User: Which surface of the Massilia DUF1311 domain-containing protein does this 68-residue minibinder cover?

Target: MSRALLYTILGCALAPLNALADWDYPIAAQLAMYDAVETRCGSVDQATLRKKDADMLMRFTPEERSGMSKDRQSAQYREVLTEASKELDKEITAAGKGGETEVCKKIIQNM

Starting binder: SVEGWIKFFEKLYKEVMKALSEEFKKAAKERLKIMSEEEALRLYEEILKYYERLDDFFREFIENLKNN

Structure prediction before any mutation:
Amino acid sequence: MSRALLYTILGCALAPLNALADWDYPIAAQLAMYDAVETRCGSVDQATLRKKDADMLMRFTPEERSGMSKDRQSAQYREVLTEASKELDKEITAAGKGGETEVCKKIIQNM
Amino acid sequence: SVEGWIKFFEKLYKEVMKALSEEFKKAAKERLKIMSEEEALRLYEEILKYYERLDDFFREFIENLKNN
């Protein structure tokens, strides 16, 4: 096994909850993206969004699920939530009348 | 249209994957000296599963939006 691969393995093995500054970033980003869509688009297709939330949660390990409250308080979560919400509002506004339904339905159905 | 949203997700995906890769490289440089080969191999397989799972999640979302 190459030394580069061994270095990668050590990173995960020695990463307590707060040891790696960006370790939780992928989880925090996923949560922020889904939360932005739920806030802005949830009324458009609640049933599909609930299924997509459940699908996301099924992909998480038990440890990841237990850490979600902390992830939602992270700087990475806040930053992604703000930017995702801003981009979503921009797309909906640009689509004009009926754009909320059109944009939100397409995003929800494909997430 | 959702083109701006797709471009935002592509940028975010690249940023998240870059940050994860840099954290792996930093931690690996310091810790390889203290692990047995057998311990390292088992953890390598777990890291690969984690990395593949996250990569699939982000890429699937982006590709679904592009194709639908």

Model: Its two helices lie across a mostly helical face, running from target W23 and P26 past M33 to I107 and M111, with charged residues along the edges. All structures and outcomes here are computed, so they are plausible predictions that no measurement has confirmed.

User: In the first round, do the binder swaps L12M and F57P reduce its affinity for the target?

Model: Yes, predicted affinity falls sharply, so the start remains the working design. L12 touches target V80, and F57 rests against target Q30, Y34, M56 and R59. The variant cannot be placed reliably. Proline removes the ring and probably disrupts the second helix, though L12M may contribute.

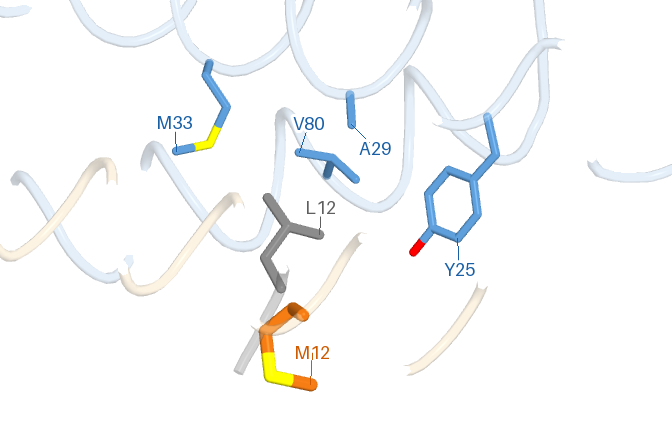
L12M overlaid on the earlier pose near target A29 and V80, with the old side chain gray, the new one orange and target residues blue. Each close-up shows one of several predicted models, with close polar atoms joined by dashes; the text counts only contacts that most of the models share.

User: Does the F61I variant bind less well than the working design?

Model: No, it is predicted to bind better and becomes the working design. On the second helix, F61 touches target N110 and M111, while isoleucine keeps only M111. Binder E60 gains a salt bridge to target R59, and binder L43 leaves target A13. A smaller hydrophobic group may let the helix settle better.

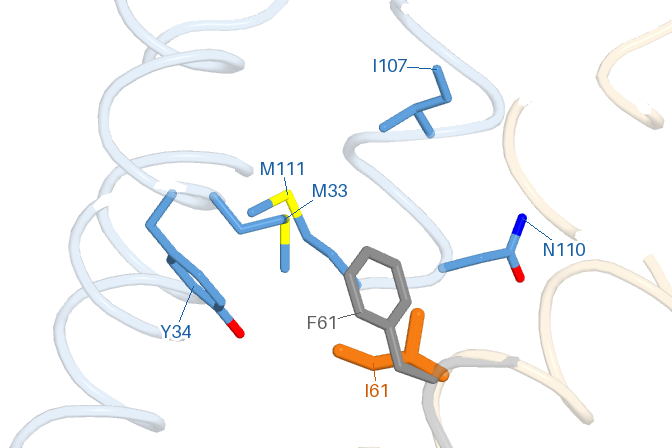
F61I beside target N110 and M111.

User: Would L41I with L43K hurt how this binder sticks?

Model: No, no real effect is predicted, and neither is kept. The pose shifts, but neither second-helix position has a lasting target contact before or after.

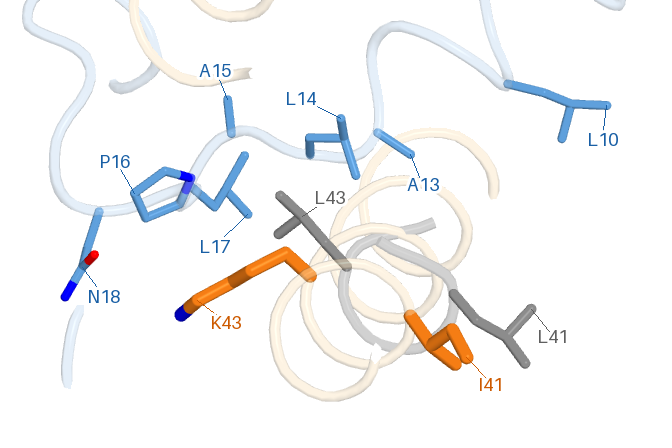
L41I and L43K with target L10, A13 and L14.

User: Do Y50I and E60W reduce affinity?

Model: Yes, modelled affinity drops steeply. Binder Y50 lies against target W23 and hydrogen-bonds to its backbone, while binder E60 pairs with target R59. Neither replacement side chain can make those polar links, and no dependable pose emerges. Either swap could be responsible.

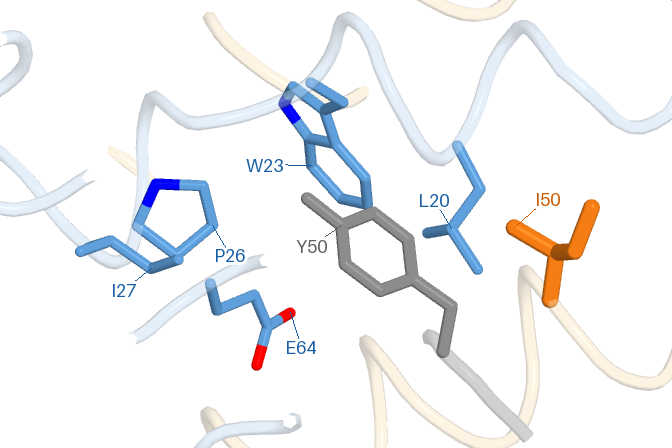
Y50I near target W23 and P26.

User: Does the variant with R53T and N68S bind less well?

Model: Yes, far less well in the prediction, with no trustworthy placement. Binder R53 bonds to the backbone of target R59 and forms a salt bridge with target E64, while the binder's terminal N68 hydrogen-bonds to target N110. Threonine lacks arginine's reach and charge, a plausible cause, though the swaps are not separated.

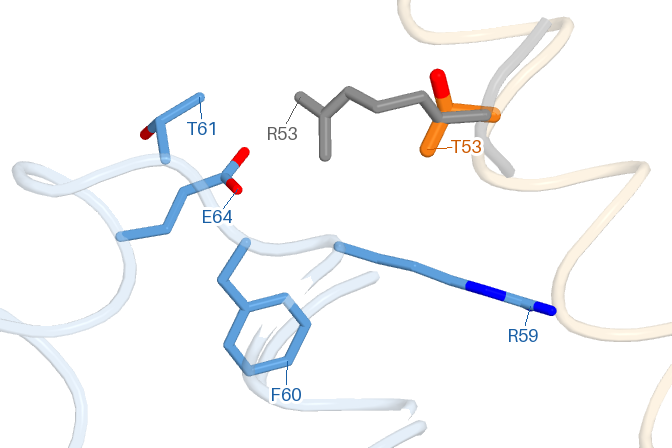
R53T overlaid on the earlier pose near target R59 and E64.

User: Would V2R with Y51M hurt binding?

Model: Yes, it is predicted to hurt badly, leaving the pose uncertain. V2, in the binder's opening loop, nestles against target V103, K106 and I107, where arginine may be too large and repel the lysine. Binder Y51 has no stable target contact but could support the fold.

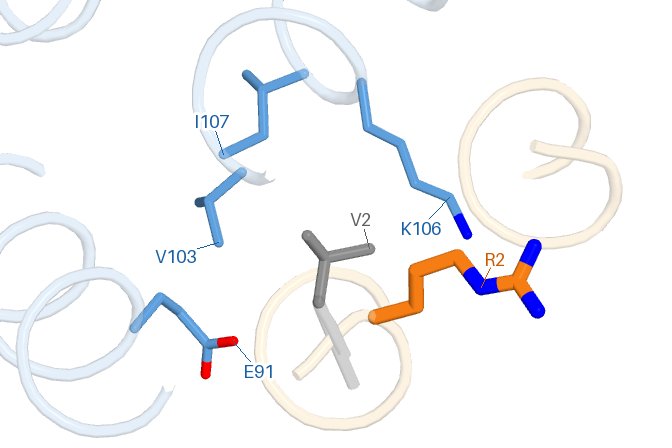
V2R overlaid on the earlier pose near target V103, K106 and I107.

User: Does I61D reduce affinity?

Model: Yes, predicted affinity decreases greatly, and no convincing pose remains. Binder I61 sits against target M111, and aspartate probably pays heavily for shedding water beside that nonpolar side chain.

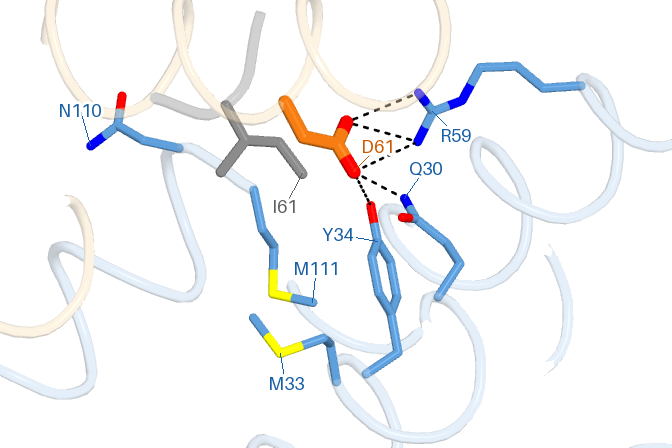
I61D near target M33, Y34 and M111.

User: Does the Y50H variant bind less well?

Model: Yes, it is expected to bind less well. Histidine still touches target W23 but loses the backbone hydrogen bond. New contacts with target L10, A13 and L14 do not compensate, suggesting that tyrosine's hydroxyl matters.

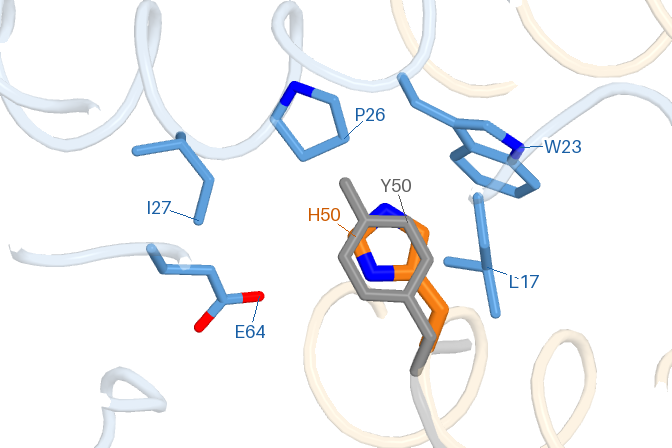
Y50H beside target W23 and P26.

User: Would F24W with A40P hurt binding?

Model: Yes, it is predicted to hurt. The enlarged ring on the first helix trades target W23 for L20, and binder P40 meets target L10. Either leaving W23 or placing proline in the second helix could explain it.

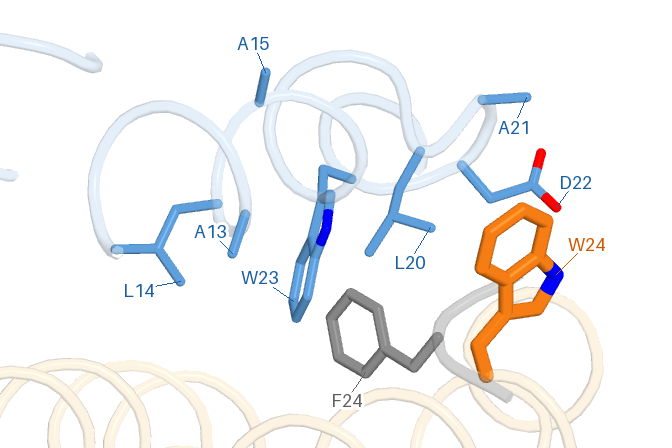
F24W near target L20 and W23.

User: Do A19M and Y50F reduce affinity?

Model: Yes, computed affinity decreases. Binder position 19 touches target Y25 either way. Phenylalanine lies against target W23 and P26 but has no hydroxyl for the backbone bond. That agrees with Y50H, although A19M may share the cost.

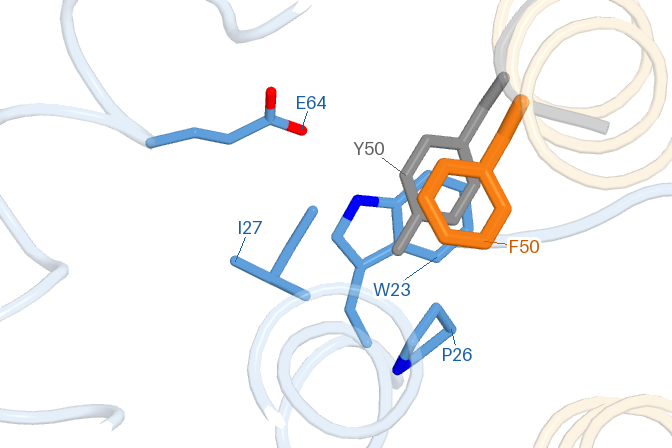
Y50F beside target W23 and P26.

User: Does the L32I variant bind less well?

Model: No, about as well by prediction, and it is not kept. Leucine at this first-helix position has no lasting target partner. Isoleucine reaches target L6 and Y7, apparently to little benefit.

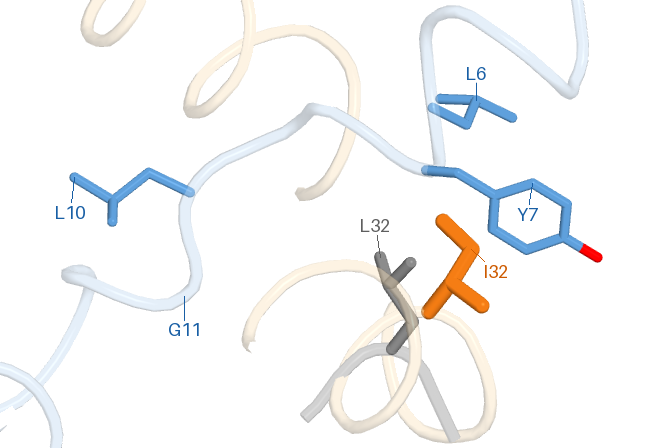
L32I near target L6 and Y7.

User: Would L41I alone hurt binding?

Model: No, no real effect is expected. Neither side chain holds the target, though the pose shifts and binder Y50 stops resting on target W23. The working design still carries only F61I.

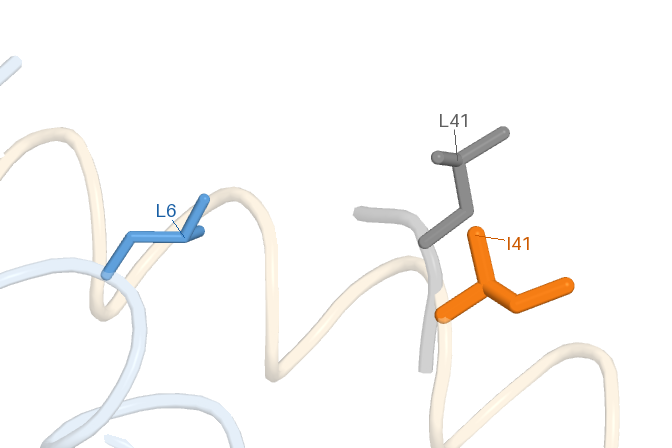
L41I with target L6.

User: Do F9V and I47D reduce affinity?

Model: No, predicted affinity increases greatly, and both join the working design. On the first helix, valine keeps phenylalanine's contact with target M33. On the second, aspartate meets target W23, whereas isoleucine has no steady partner. The pose shifts, bringing binder E23 against target W23 and binder F57 against target M33. Less bulk at position 9 may allow this reseating, but neither swap can take sole credit.

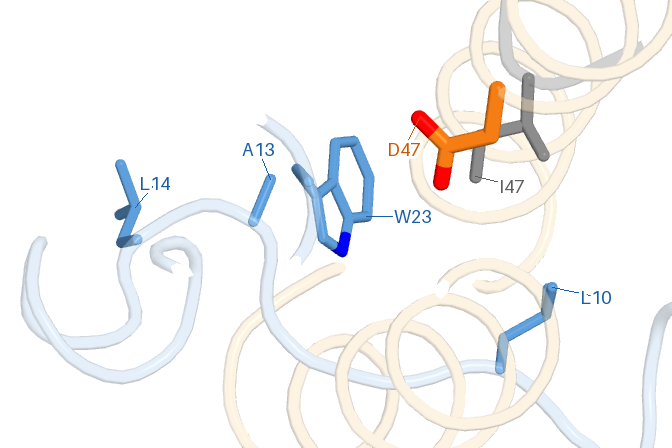
I47D near target W23.

User: Does the variant with Y50H and N68L bind less well?

Model: Yes, less well, as modelled. Histidine touches target W23 and leucine touches target K106 and N110, but the hydrogen bonds to W23 and N110 disappear. In the shifted pose, a new bond from binder E30 to target N18 seems insufficient to replace them.

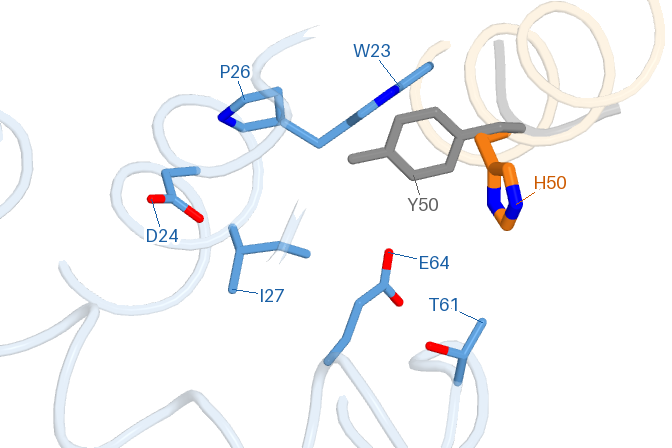
Y50H near target W23, D24 and P26.

User: Would R31I with L43M hurt binding?

Model: Yes, it is predicted to hurt. Binder R31 only grazes target W23, and binder L43 has no regular partner. Their replacements reach target L10 and L6, respectively, as the pose moves. These contacts do not explain the decline.

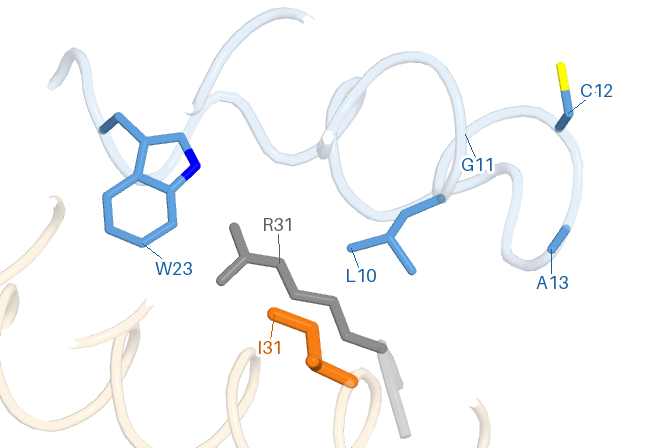
R31I near target L10 and W23.

User: Does V2I reduce affinity?

Model: No, predicted affinity seems steady, so valine stays. Both residues touch target V103, K106 and I107, suggesting room for a slightly larger nonpolar group.

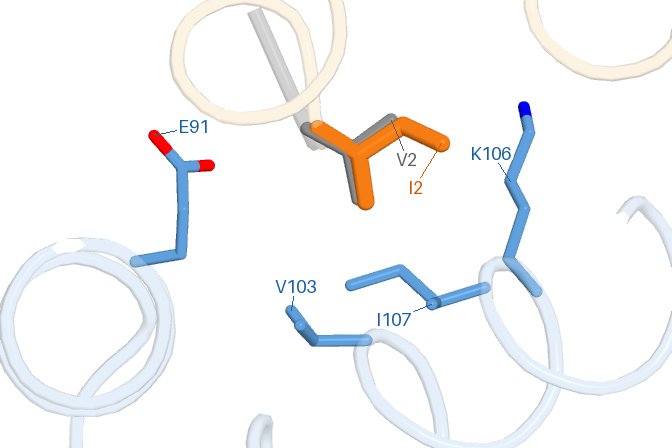
V2I beside target V103, K106 and I107.

User: Does the L54V variant bind less well?

Model: No, it is predicted to bind better and becomes the working design. Both side chains meet target P26 from the second helix. The shorter valine may fit the proline ring more comfortably, but the unchanged contact leaves the reason open.

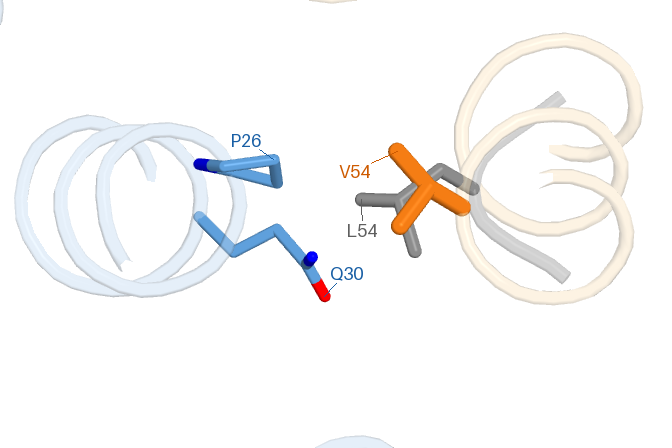
L54V beside target P26 and Q30.

User: Would K25M hurt binding?

Model: No, no real effect is predicted, and lysine stays. Neither residue at this first-helix position engages the target consistently.

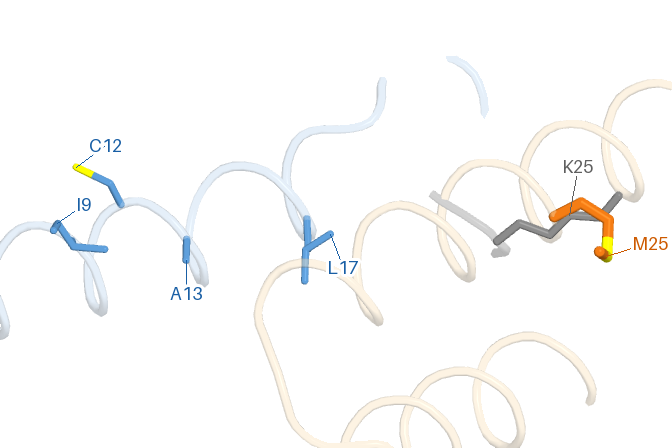
K25M with target I9, C12 and A13.

User: Do E23I and A28H reduce affinity?

Model: No, computed affinity holds steady, and neither is kept. Isoleucine retains the contact with target W23 and adds target D22, while binder L20 loses W23, perhaps an even trade. Binder position 28 has no firm contact either way.

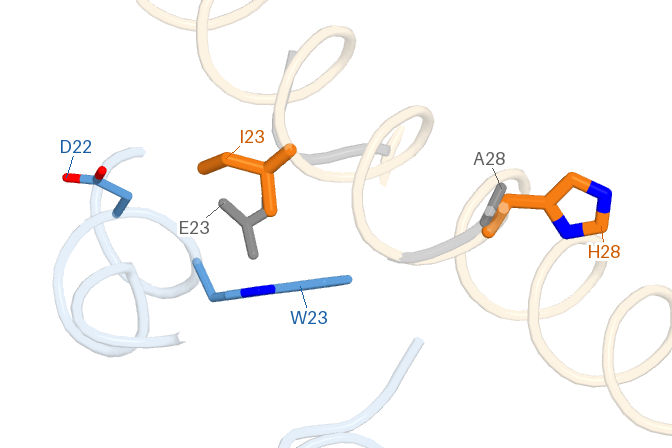
E23I and A28H near target D22 and W23, with the old binder overlaid on the new pose.

User: Which design ranks best overall?

Model: It carries F9V, I47D, L54V and F61I, and is predicted to bind far better than the start, with a confidently modelled interface.

Its sequence: SVEGWIKFVEKLYKEVMKALSEEFKKAAKERLKIMSEEEALRLYEEDLKYYERVDDFFREIIENLKNN

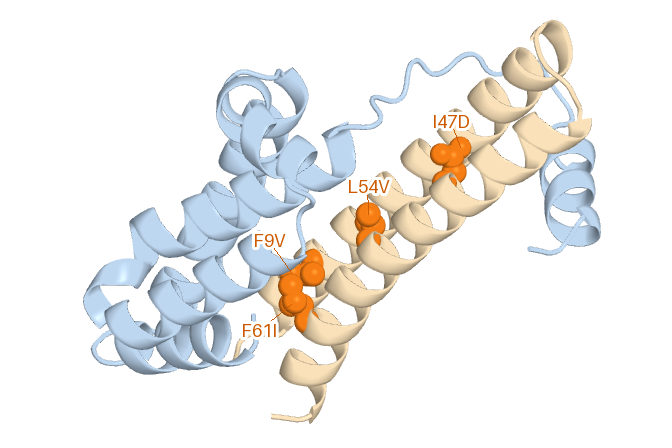
The whole final complex, with the target pale blue, the binder pale orange and side chains differing from the start as orange spheres.

User: What does this target want from a binder?

Model: The predictions favor a nonpolar core with specific polar links around it. Binder V2 suits the patch at target V103 and I107, where isoleucine also serves. Binder W5 lies among target M33, V37, L88 and I107, with binder F8 against target A84, though neither ring is varied here. Binder F57 covers target Q30, M33, Y34 and M56. Around these rings, compact branched residues are favored: binder V54 at target P26, binder I61 at target M111, and binder V9 at target M33, the last supported only together with binder D47 beside target W23.

For polar links, they favor tyrosine at binder position 50 to reach the backbone of target W23. The best design also keeps binder R53 paired with target E64, binder E60 with target R59, and binder N68 with target N110.

They argue against aspartate at binder position 61 and against losing Y50's hydroxyl. Paired swaps also caution against proline in the second helix, arginine at position 2 and shortening R53. Added contacts with target L6 through L14 bring no evident predicted gain.